A lone glutamate stands out where this nanobody meets its target, a bacterial fasciclin domain-containing protein. It is the only acidic residue in a largely uncharged site of helices, loops and strands. All structures and outcomes here come from computational prediction of the interface, and none is measured.

Target: MPAKIRRKKFRGRQSNERAAAVKAAGLVETLQGAGPFTVFAPTNEAFNLLPAGTVDDLVKPGNQATLTAILTYHVVPGRLDSKELEKRARKNGGKAELTTVQGAKLWVMKDDAGNWWVTDGKGGTAKITIANVHQKNGVIHVIDHVLMPAP

Starting nanobody: QVQLVESGGGLVQPGGSLRLSCAASGFFDRIGYMAWFRQAPGKEREGVSWLRLDEGRTTYVDSVKDRFTISRHNANNTVYLQMNMLKPEDTAIYYCAALSTVRRGDGFVLRFYWGQGTQVTVSS

The two are predicted to dock like this:
Amino acid sequence: MPAKIRRKKFRGRQSNERAAAVKAAGLVETLQGAGPFTVFAPTNEAFNLLPAGTVDDLVKPGNQATLTAILTYHVVPGRLDSKELEKRARKNGGKAELTTVQGAKLWVMKDDAGNWWVTDGKGGTAKITIANVHQKNGVIHVIDHVLMPAP
Amino acid sequence: QVQLVESGGGLVQPGGSLRLSCAASGFFDRIGYMAWFRQAPGKEREGVSWLRLDEGRTTYVDSVKDRFTISRHNANNTVYLQMNMLKPEDTAIYYCAALSTVRRGDGFVLRFYWGQGTQVTVSS
Repeated sequence: MPAKIRRKKFRGRQSNERAAAVKAAGLVETLQGAGPFTVFAPTNEAFNLLPAGTVDDLVKPGNQATLTAILTYHVVPGRLDSKELEKRARKNGGKAELTTVQGAKLWVMKDDAGNWWVTDGKGGTAKITIANVHQKNGVIHVIDHVLMPAP
Repeated sequence: QVQLVESGGGLVQPGGSLRLSCAASGFFDRIGYMAWFRQAPGKEREGVSWLRLDEGRTTYVDSVKDRFTISRHNANNTVYLQMNMLKPEDTAIYYCAALSTVRRGDGFVLRFYWGQGTQVTVSS
């Protein structure tokens, strides 16, 4: 079942959490059946950081395969909570190297302050802002930027 | 509603070859990729090869590059994985997958369709 992240504080924060839950729910719903999977789920604000018109272009019918590539780049086989990510990072010089369902790699590391970061194939980074959202079929980590595979 | 059926698995000696087939039936709404995944005992399921349906581009993980070839038959929605120079570490259950994005309301849902898997065992 998709996670619906709600907090009883301010209307603006509930709107952002609802939008993030909708995006996460969409990715989690597609993972029903085979699993476990780990999803790095961008917030609504993360999508707003893309250049103007990018999302509108991606949702056009001719861009189905490109949109699928970007979305599947956010999905990694296995239940990789922060403990498992830390274990893999320790075995690989401080960076967990993950192969996504799309086929390209992501790199995940914890900094000295204890924050988790994901590096994509274009050299972009995203901070994990909410970690370890457990689901029946996997784990969701909420991130603050959209991840992009290398061309 | 979408069904994927793998075949062609079996026991083979190191250095041998196998050809896996994935027959697809039912409605494929906007399939973007067909792919092969595998799961070895005690390991996570991992992607092996991908075929991007709109342009025919193929992608492989490094461990199978130049040994495996993904292809499709244009007439009957069948995807193949030709596996050459097989090694014991290729032993796994191989799964066919169809990957698509479907519009749901004002967002998108990523859908995975999986076959039941076919066993490949590479052993002397």

Numbering runs sequentially along each chain, without an antibody scheme. Mutations are always in the binder, and each design is made from and compared with the best so far, called the parent.

Is the R30V/L110W/R111S design predicted to retain less affinity than the parent?

Result: Yes, far less. In the parent, CDR1's R30 hydrogen-bonds through its backbone to target Q64. In CDR3, L110 nestles against target L27, L71 and T72, and R111 against target T30. The design has no reliable pose. Tryptophan may overfill the leucine's space, but its effect is not isolated.

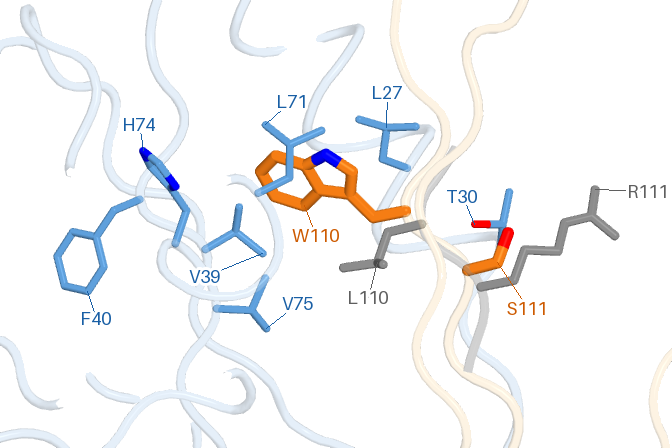
L110W and R111S near target L27, T30 and L71, with old side chains gray, new ones orange and target residues blue. These views use one predicted model apiece and draw its polar contacts as dashes; the description keeps to bonds found in a majority of the models.

Is the predicted effect of D54E/S100T on affinity enhancing, neutral or detrimental?

Result: Detrimental. D54 in CDR2 rests on target A65, while S100 in CDR3 grazes target Q64 and T68. Each mutation adds a carbon, so crowding is possible, but the pose is too uncertain to tell.

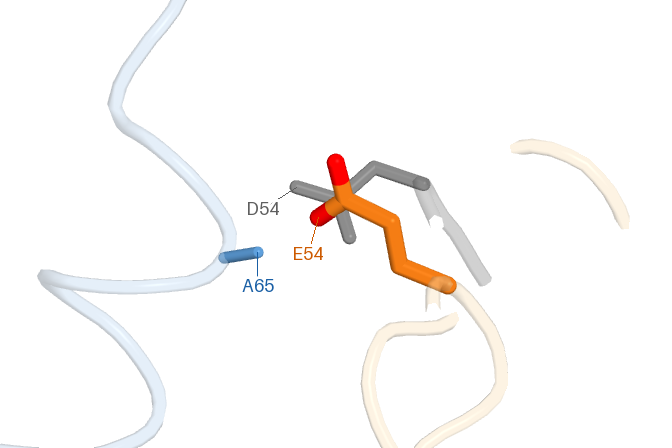
D54E beside target A65.

Does W50L give better predicted affinity than the parent has?

Result: No, much poorer. W50 in CDR2 lies against the target's V101, Q102 and G103 and hydrogen-bonds to the backbone of that valine. No dependable pose emerges with leucine, which is greasy but lacks the broad ring and its NH donor. Hydrophobicity alone seems insufficient here.

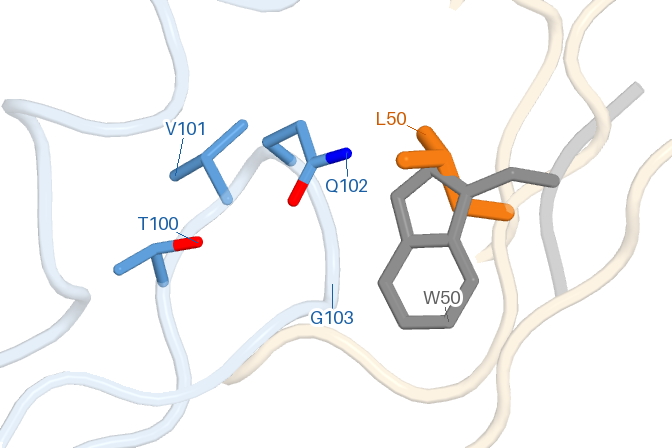
W50L beside target V101, Q102 and G103.

Is R52E predicted to improve on the parent?

Result: No, it is a step backward. R52 in CDR2 leans on target A65 and hydrogen-bonds to target T66. Glutamate is shorter, oppositely charged and unable to donate that bond. Any of these may matter, as the new pose is unresolved.

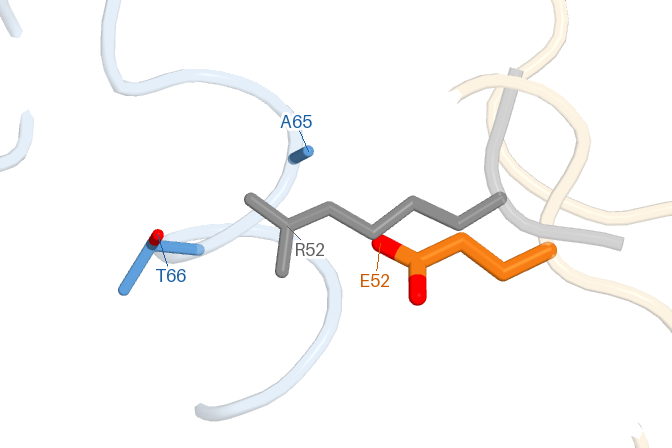
R52E beside target A65 and T66.

Is L99I/S100G expected to retain less affinity than the parent?

Result: No, it holds more, and becomes the parent. In CDR3, position 99 shifts its packing from target T72 to T68, while G100 stays as marginal as the serine. Binder T101 trades a hydrogen bond to target T68 for one to Q64. Glycine's flexibility may help the loop settle, though neither mutation is tested alone.

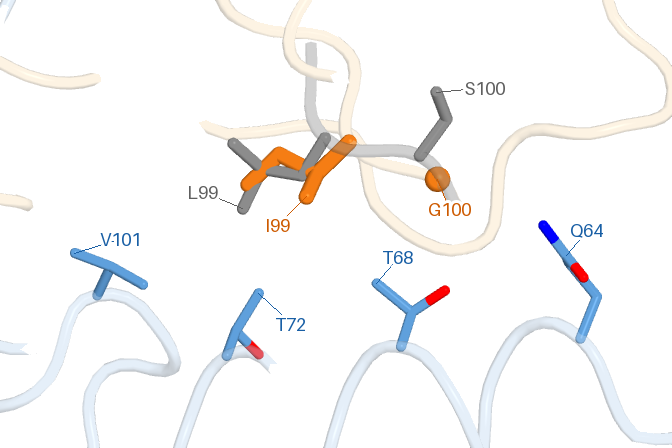
L99I and S100G near target Q64, T68 and T72.

How does Y33L/R52K/F112L classify for predicted affinity: enhancing, neutral or detrimental?

Result: Strongly detrimental. In the parent, CDR1's Y33 covers target T68 and A69, R52 bonds to target T66, and CDR3's F112 meets target L31 and V101. Two aromatic rings and a guanidinium go at once, and without a trustworthy pose the losses cannot be separated.

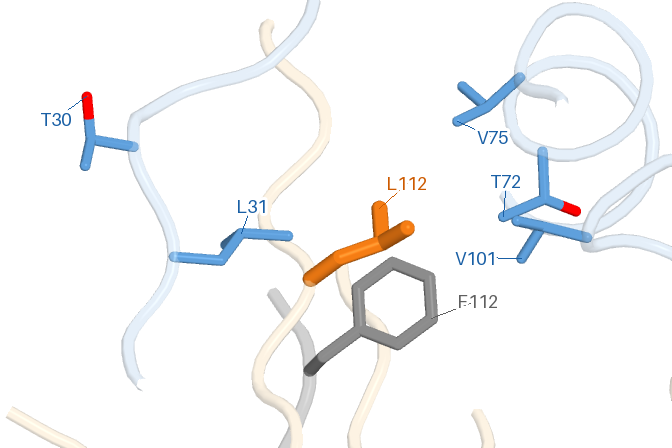
F112L near target L31, T72 and V101.

Does R30K/F108H/L110P give the binder better modelled affinity?

Result: No, about equal, so the parent stays. K30 keeps the backbone bond to target Q64, which needs no particular side chain. In CDR3, H108 covers target V59 and L67 as phenylalanine does. P110 still meets target L27, L71 and T72 but loses the backbone bond to T30. Similar coverage plausibly explains the tie.

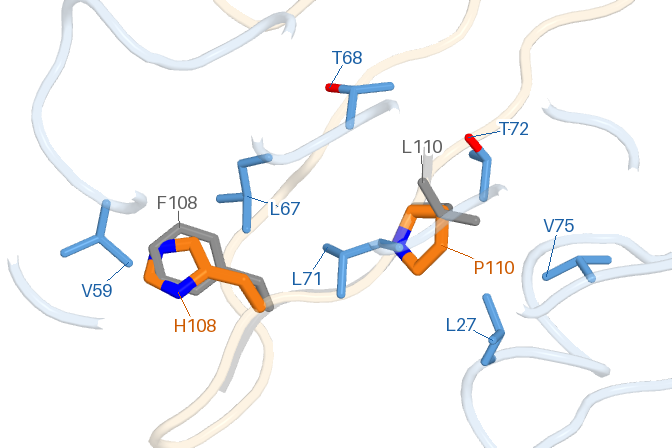
L110P and F108H near target L27, V59, L67 and L71.

Would R30F/R111Y/F112I be a predicted improvement on the parent?

Result: No, a step backward. The mutated positions keep their partners on the target: Q64 for F30, T30 faintly for Y111, and L31 and V101 for I112. Binder W50 loses its packing on target V101 and L110 its backbone bond, while framework E44 gains a salt bridge to target R88 and binder T101 a bond to target T68. This mixed exchange does not clearly explain the decline.

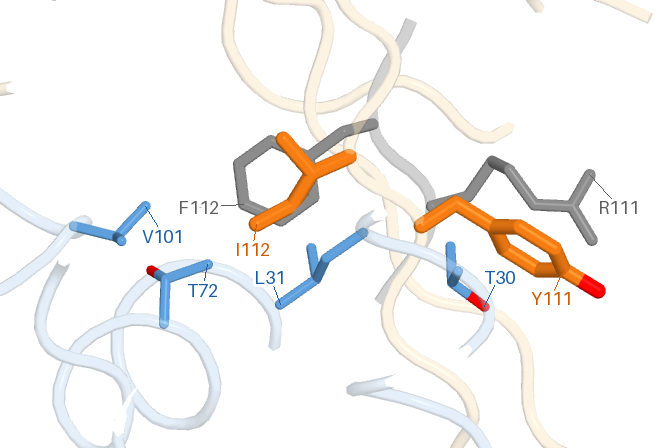
F112I and R111Y near target T30, L31 and V101.

Does R52W/L110W retain less predicted affinity than the parent?

Result: Yes, far less, with no credible pose. Bulky rings replace the arginine bonded to target T66 and the leucine tucked against target L27, L71 and T72. Both designs containing L110W fare badly, which suggests limited room there without proving it.

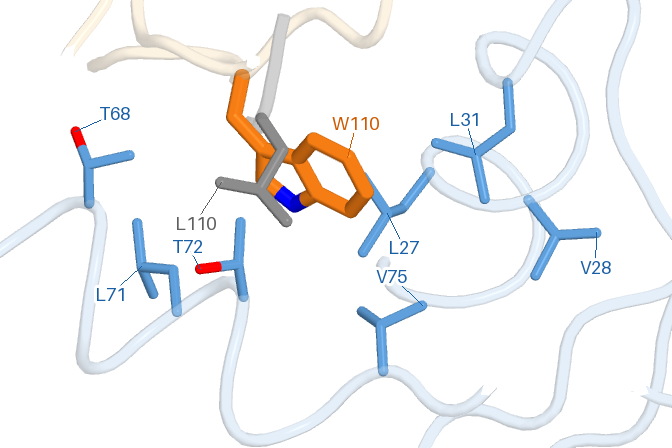
L110W among target L27, L71 and T72.

Is Y33N/F108N/F112V computed to enhance affinity, leave it unchanged or harm it?

Result: It harms it greatly, and the pose is uncertain. Small side chains replace the rings covering target T68 and A69, V59 and L67, and L31 and V101, respectively. The combined loss of nonpolar surface is a likely cause.

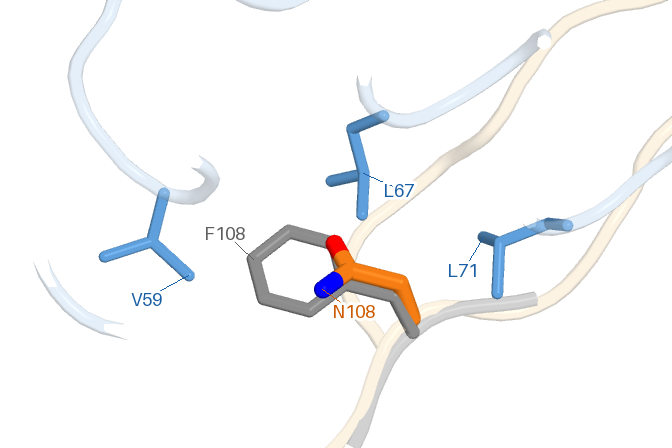
F108N near target V59, L67 and L71.

Does W50Q give better expected affinity than the parent has?

Result: No, much poorer. Glutamine can donate a hydrogen bond, yet it only brushes target V101 and G103, and the bond to the target backbone disappears. Binder F112 also slides from target L31 toward T30 and F37. Taken with W50L, this suggests that the site needs tryptophan's flat ring and donor together.

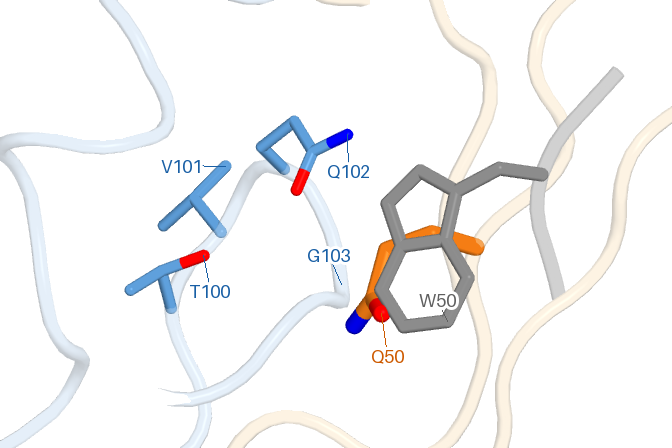
W50Q beside target V101, Q102 and G103.

Is I99F predicted to be an improvement?

Result: Yes, and it becomes the parent. Where isoleucine touches target T68, phenylalanine spans target T72 and V101. Binder Y33 and F112 gain packing on T72, and Y33 also hydrogen-bonds to it, although W50 no longer packs against target V101. The larger ring probably fills space between the target's helix and loop.

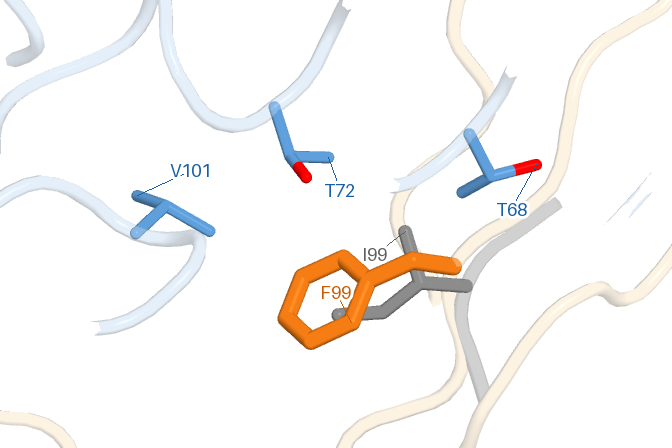
I99F near target T68, T72 and V101.

Is W50S/F108L/F112V modelled to retain less affinity than the parent?

Result: Yes, far less. L108 still covers target V59 and L67, but S50 loses the bond to target V101, and V112 gives up target L31, T72, V75 and V101 for a glancing touch on T30. Binder Y33 and T101 also lose hydrogen bonds. Given the earlier single mutations, removing W50 could account for much of this.

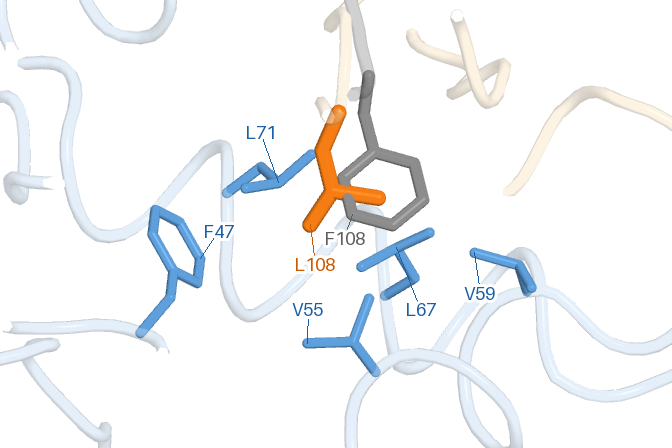
F108L near target V59, L67 and L71.

Does G32D/R57S/F112I count as enhancing, neutral or detrimental for predicted affinity?

Result: Enhancing, and this is the new parent. In CDR1, where glycine scarcely reaches the target, D32 packs against Q64, A65 and T68 and hydrogen-bonds to T68. Position 57 in CDR2 has no lasting contact either way, and I112 withdraws to target T30. Binder Y33 moves its bond from target T72 to the A65 backbone, R30 loses its bond to target Q64, and R104 gains a salt bridge to target E29. The credit cannot be assigned to one mutation.

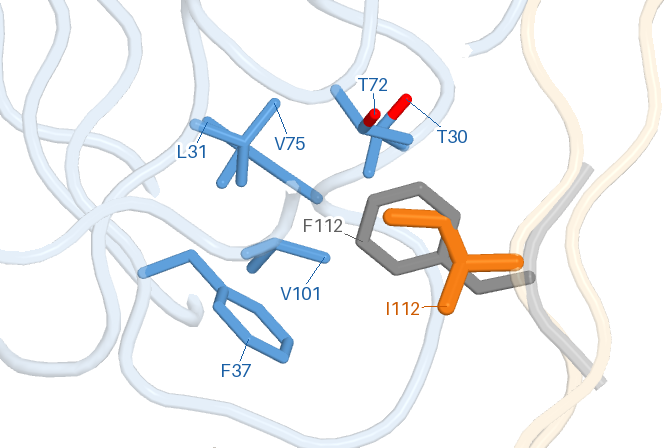
F112I near target T30, L31 and V101.

Does D32N bring better predicted affinity?

Result: No, about equal. Asparagine reproduces the packing on target Q64, A65 and T68 and the bond to T68, so the negative charge appears unnecessary. The parent keeps D32.

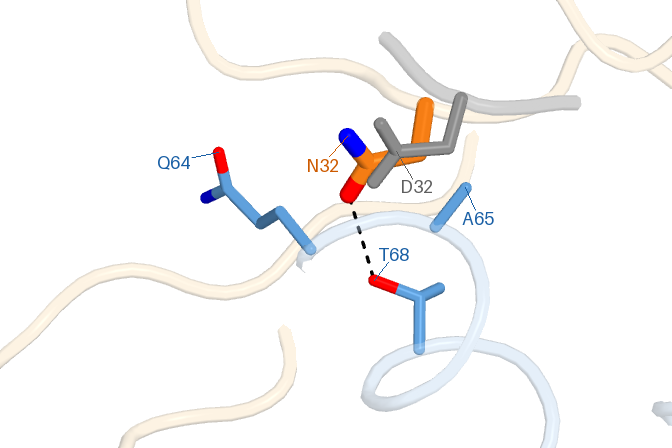
D32N beside target Q64, A65 and T68.

Is D32G/I112L expected to improve on the parent?

Result: No, it is roughly equal, and the parent stays. Glycine gives up the packing and bond at target T68, while L112 leaves target T30 for V28, L31 and F37. Binder R30 and R52 regain bonds to target Q64 and T66, and Y33 loses its bond to target A65. Gains may offset losses, so D32 seems replaceable in this setting.

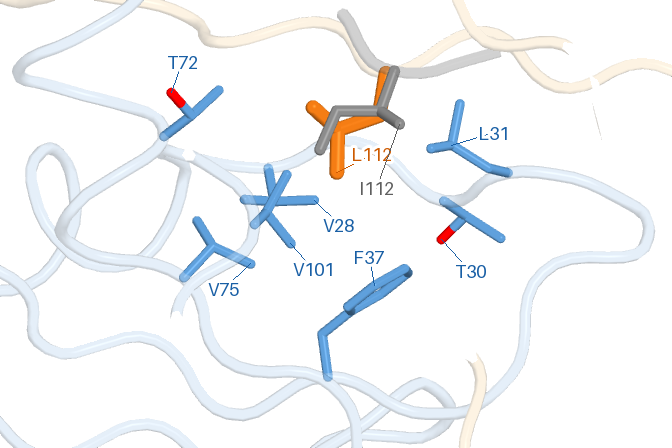
I112L near target V28, L31 and F37.

Does R104F/L110P retain less computed affinity than the parent?

Result: Yes, less. In CDR3, F104 exchanges the salt bridge to target E29 for packing on target K23 and G26. P110 keeps target L71 and T72, adding L27 and a backbone bond to T30. However, binder R111 also loses its salt bridge to E29, and binder T101 its backbone bond to target Q64. Since proline is tolerated in an earlier design, these polar losses are the likelier cause.

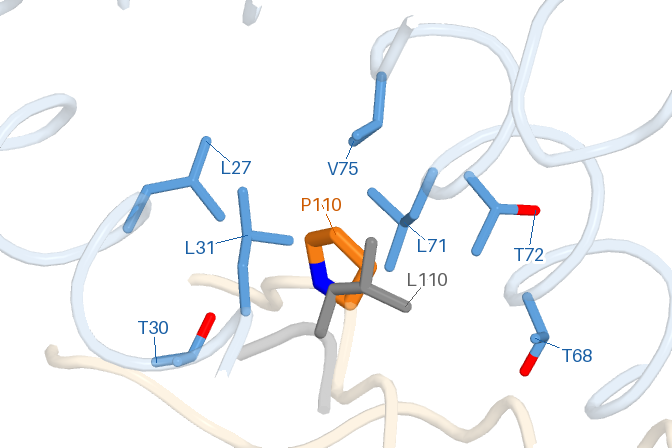
L110P near target L27, T30, L71 and T72.

Is the predicted effect of R104N enhancing, neutral or detrimental?

Result: Neutral, so the parent keeps R104. Asparagine loses the salt bridge and makes no persistent contact, but binder R111 still pairs with target E29. One arginine partner may be enough for this glutamate.

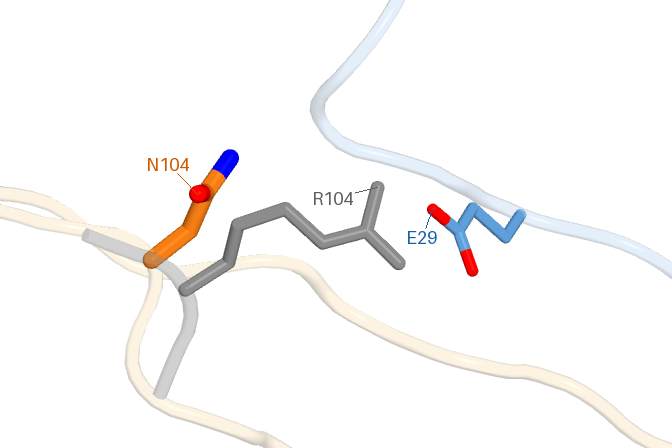
R104N near target E29.

The best design overall is the one reached with G32D/R57S/F112I. It differs from the start by G32D/R57S/L99F/S100G/F112I, has a confidently modelled interface and is predicted to bind far better.

Best design: QVQLVESGGGLVQPGGSLRLSCAASGFFDRIDYMAWFRQAPGKEREGVSWLRLDEGSTTYVDSVKDRFTISRHNANNTVYLQMNMLKPEDTAIYYCAAFGTVRRGDGFVLRIYWGQGTQVTVSS

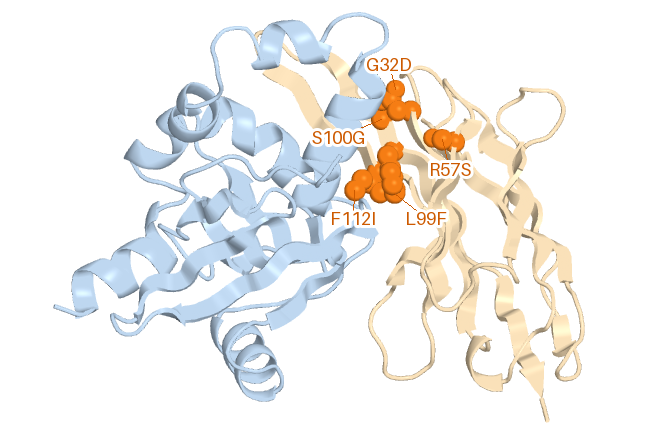
The whole final complex, target pale blue and binder pale orange, with side chains that differ from the start as orange spheres.

The predictions favor a binder that holds the target's V101 to G103 loop with tryptophan at position 50 and spans target T72 and V101 with phenylalanine at 99. These choices have the clearest support from single mutations. Along the target helix from Q64 to T72, they favor keeping binder Y33, R52 and T101, with glycine at 100 and aspartate or asparagine at 32, although glycine at 32 can serve alongside L112.

In the rest of CDR3, the predictions favor a ring at 108 over target L67, a compact nonpolar residue at 110 against target L71 and T72, and a hydrophobe at 112, where isoleucine or leucine suits the later designs. At least one arginine facing target E29 seems useful. They disfavor leucine, glutamine or serine at 50 and glutamate at 52. On the weaker evidence of combined mutations, they also disfavor tryptophan at 110, valine at 112 and stripping several aromatic rings at once.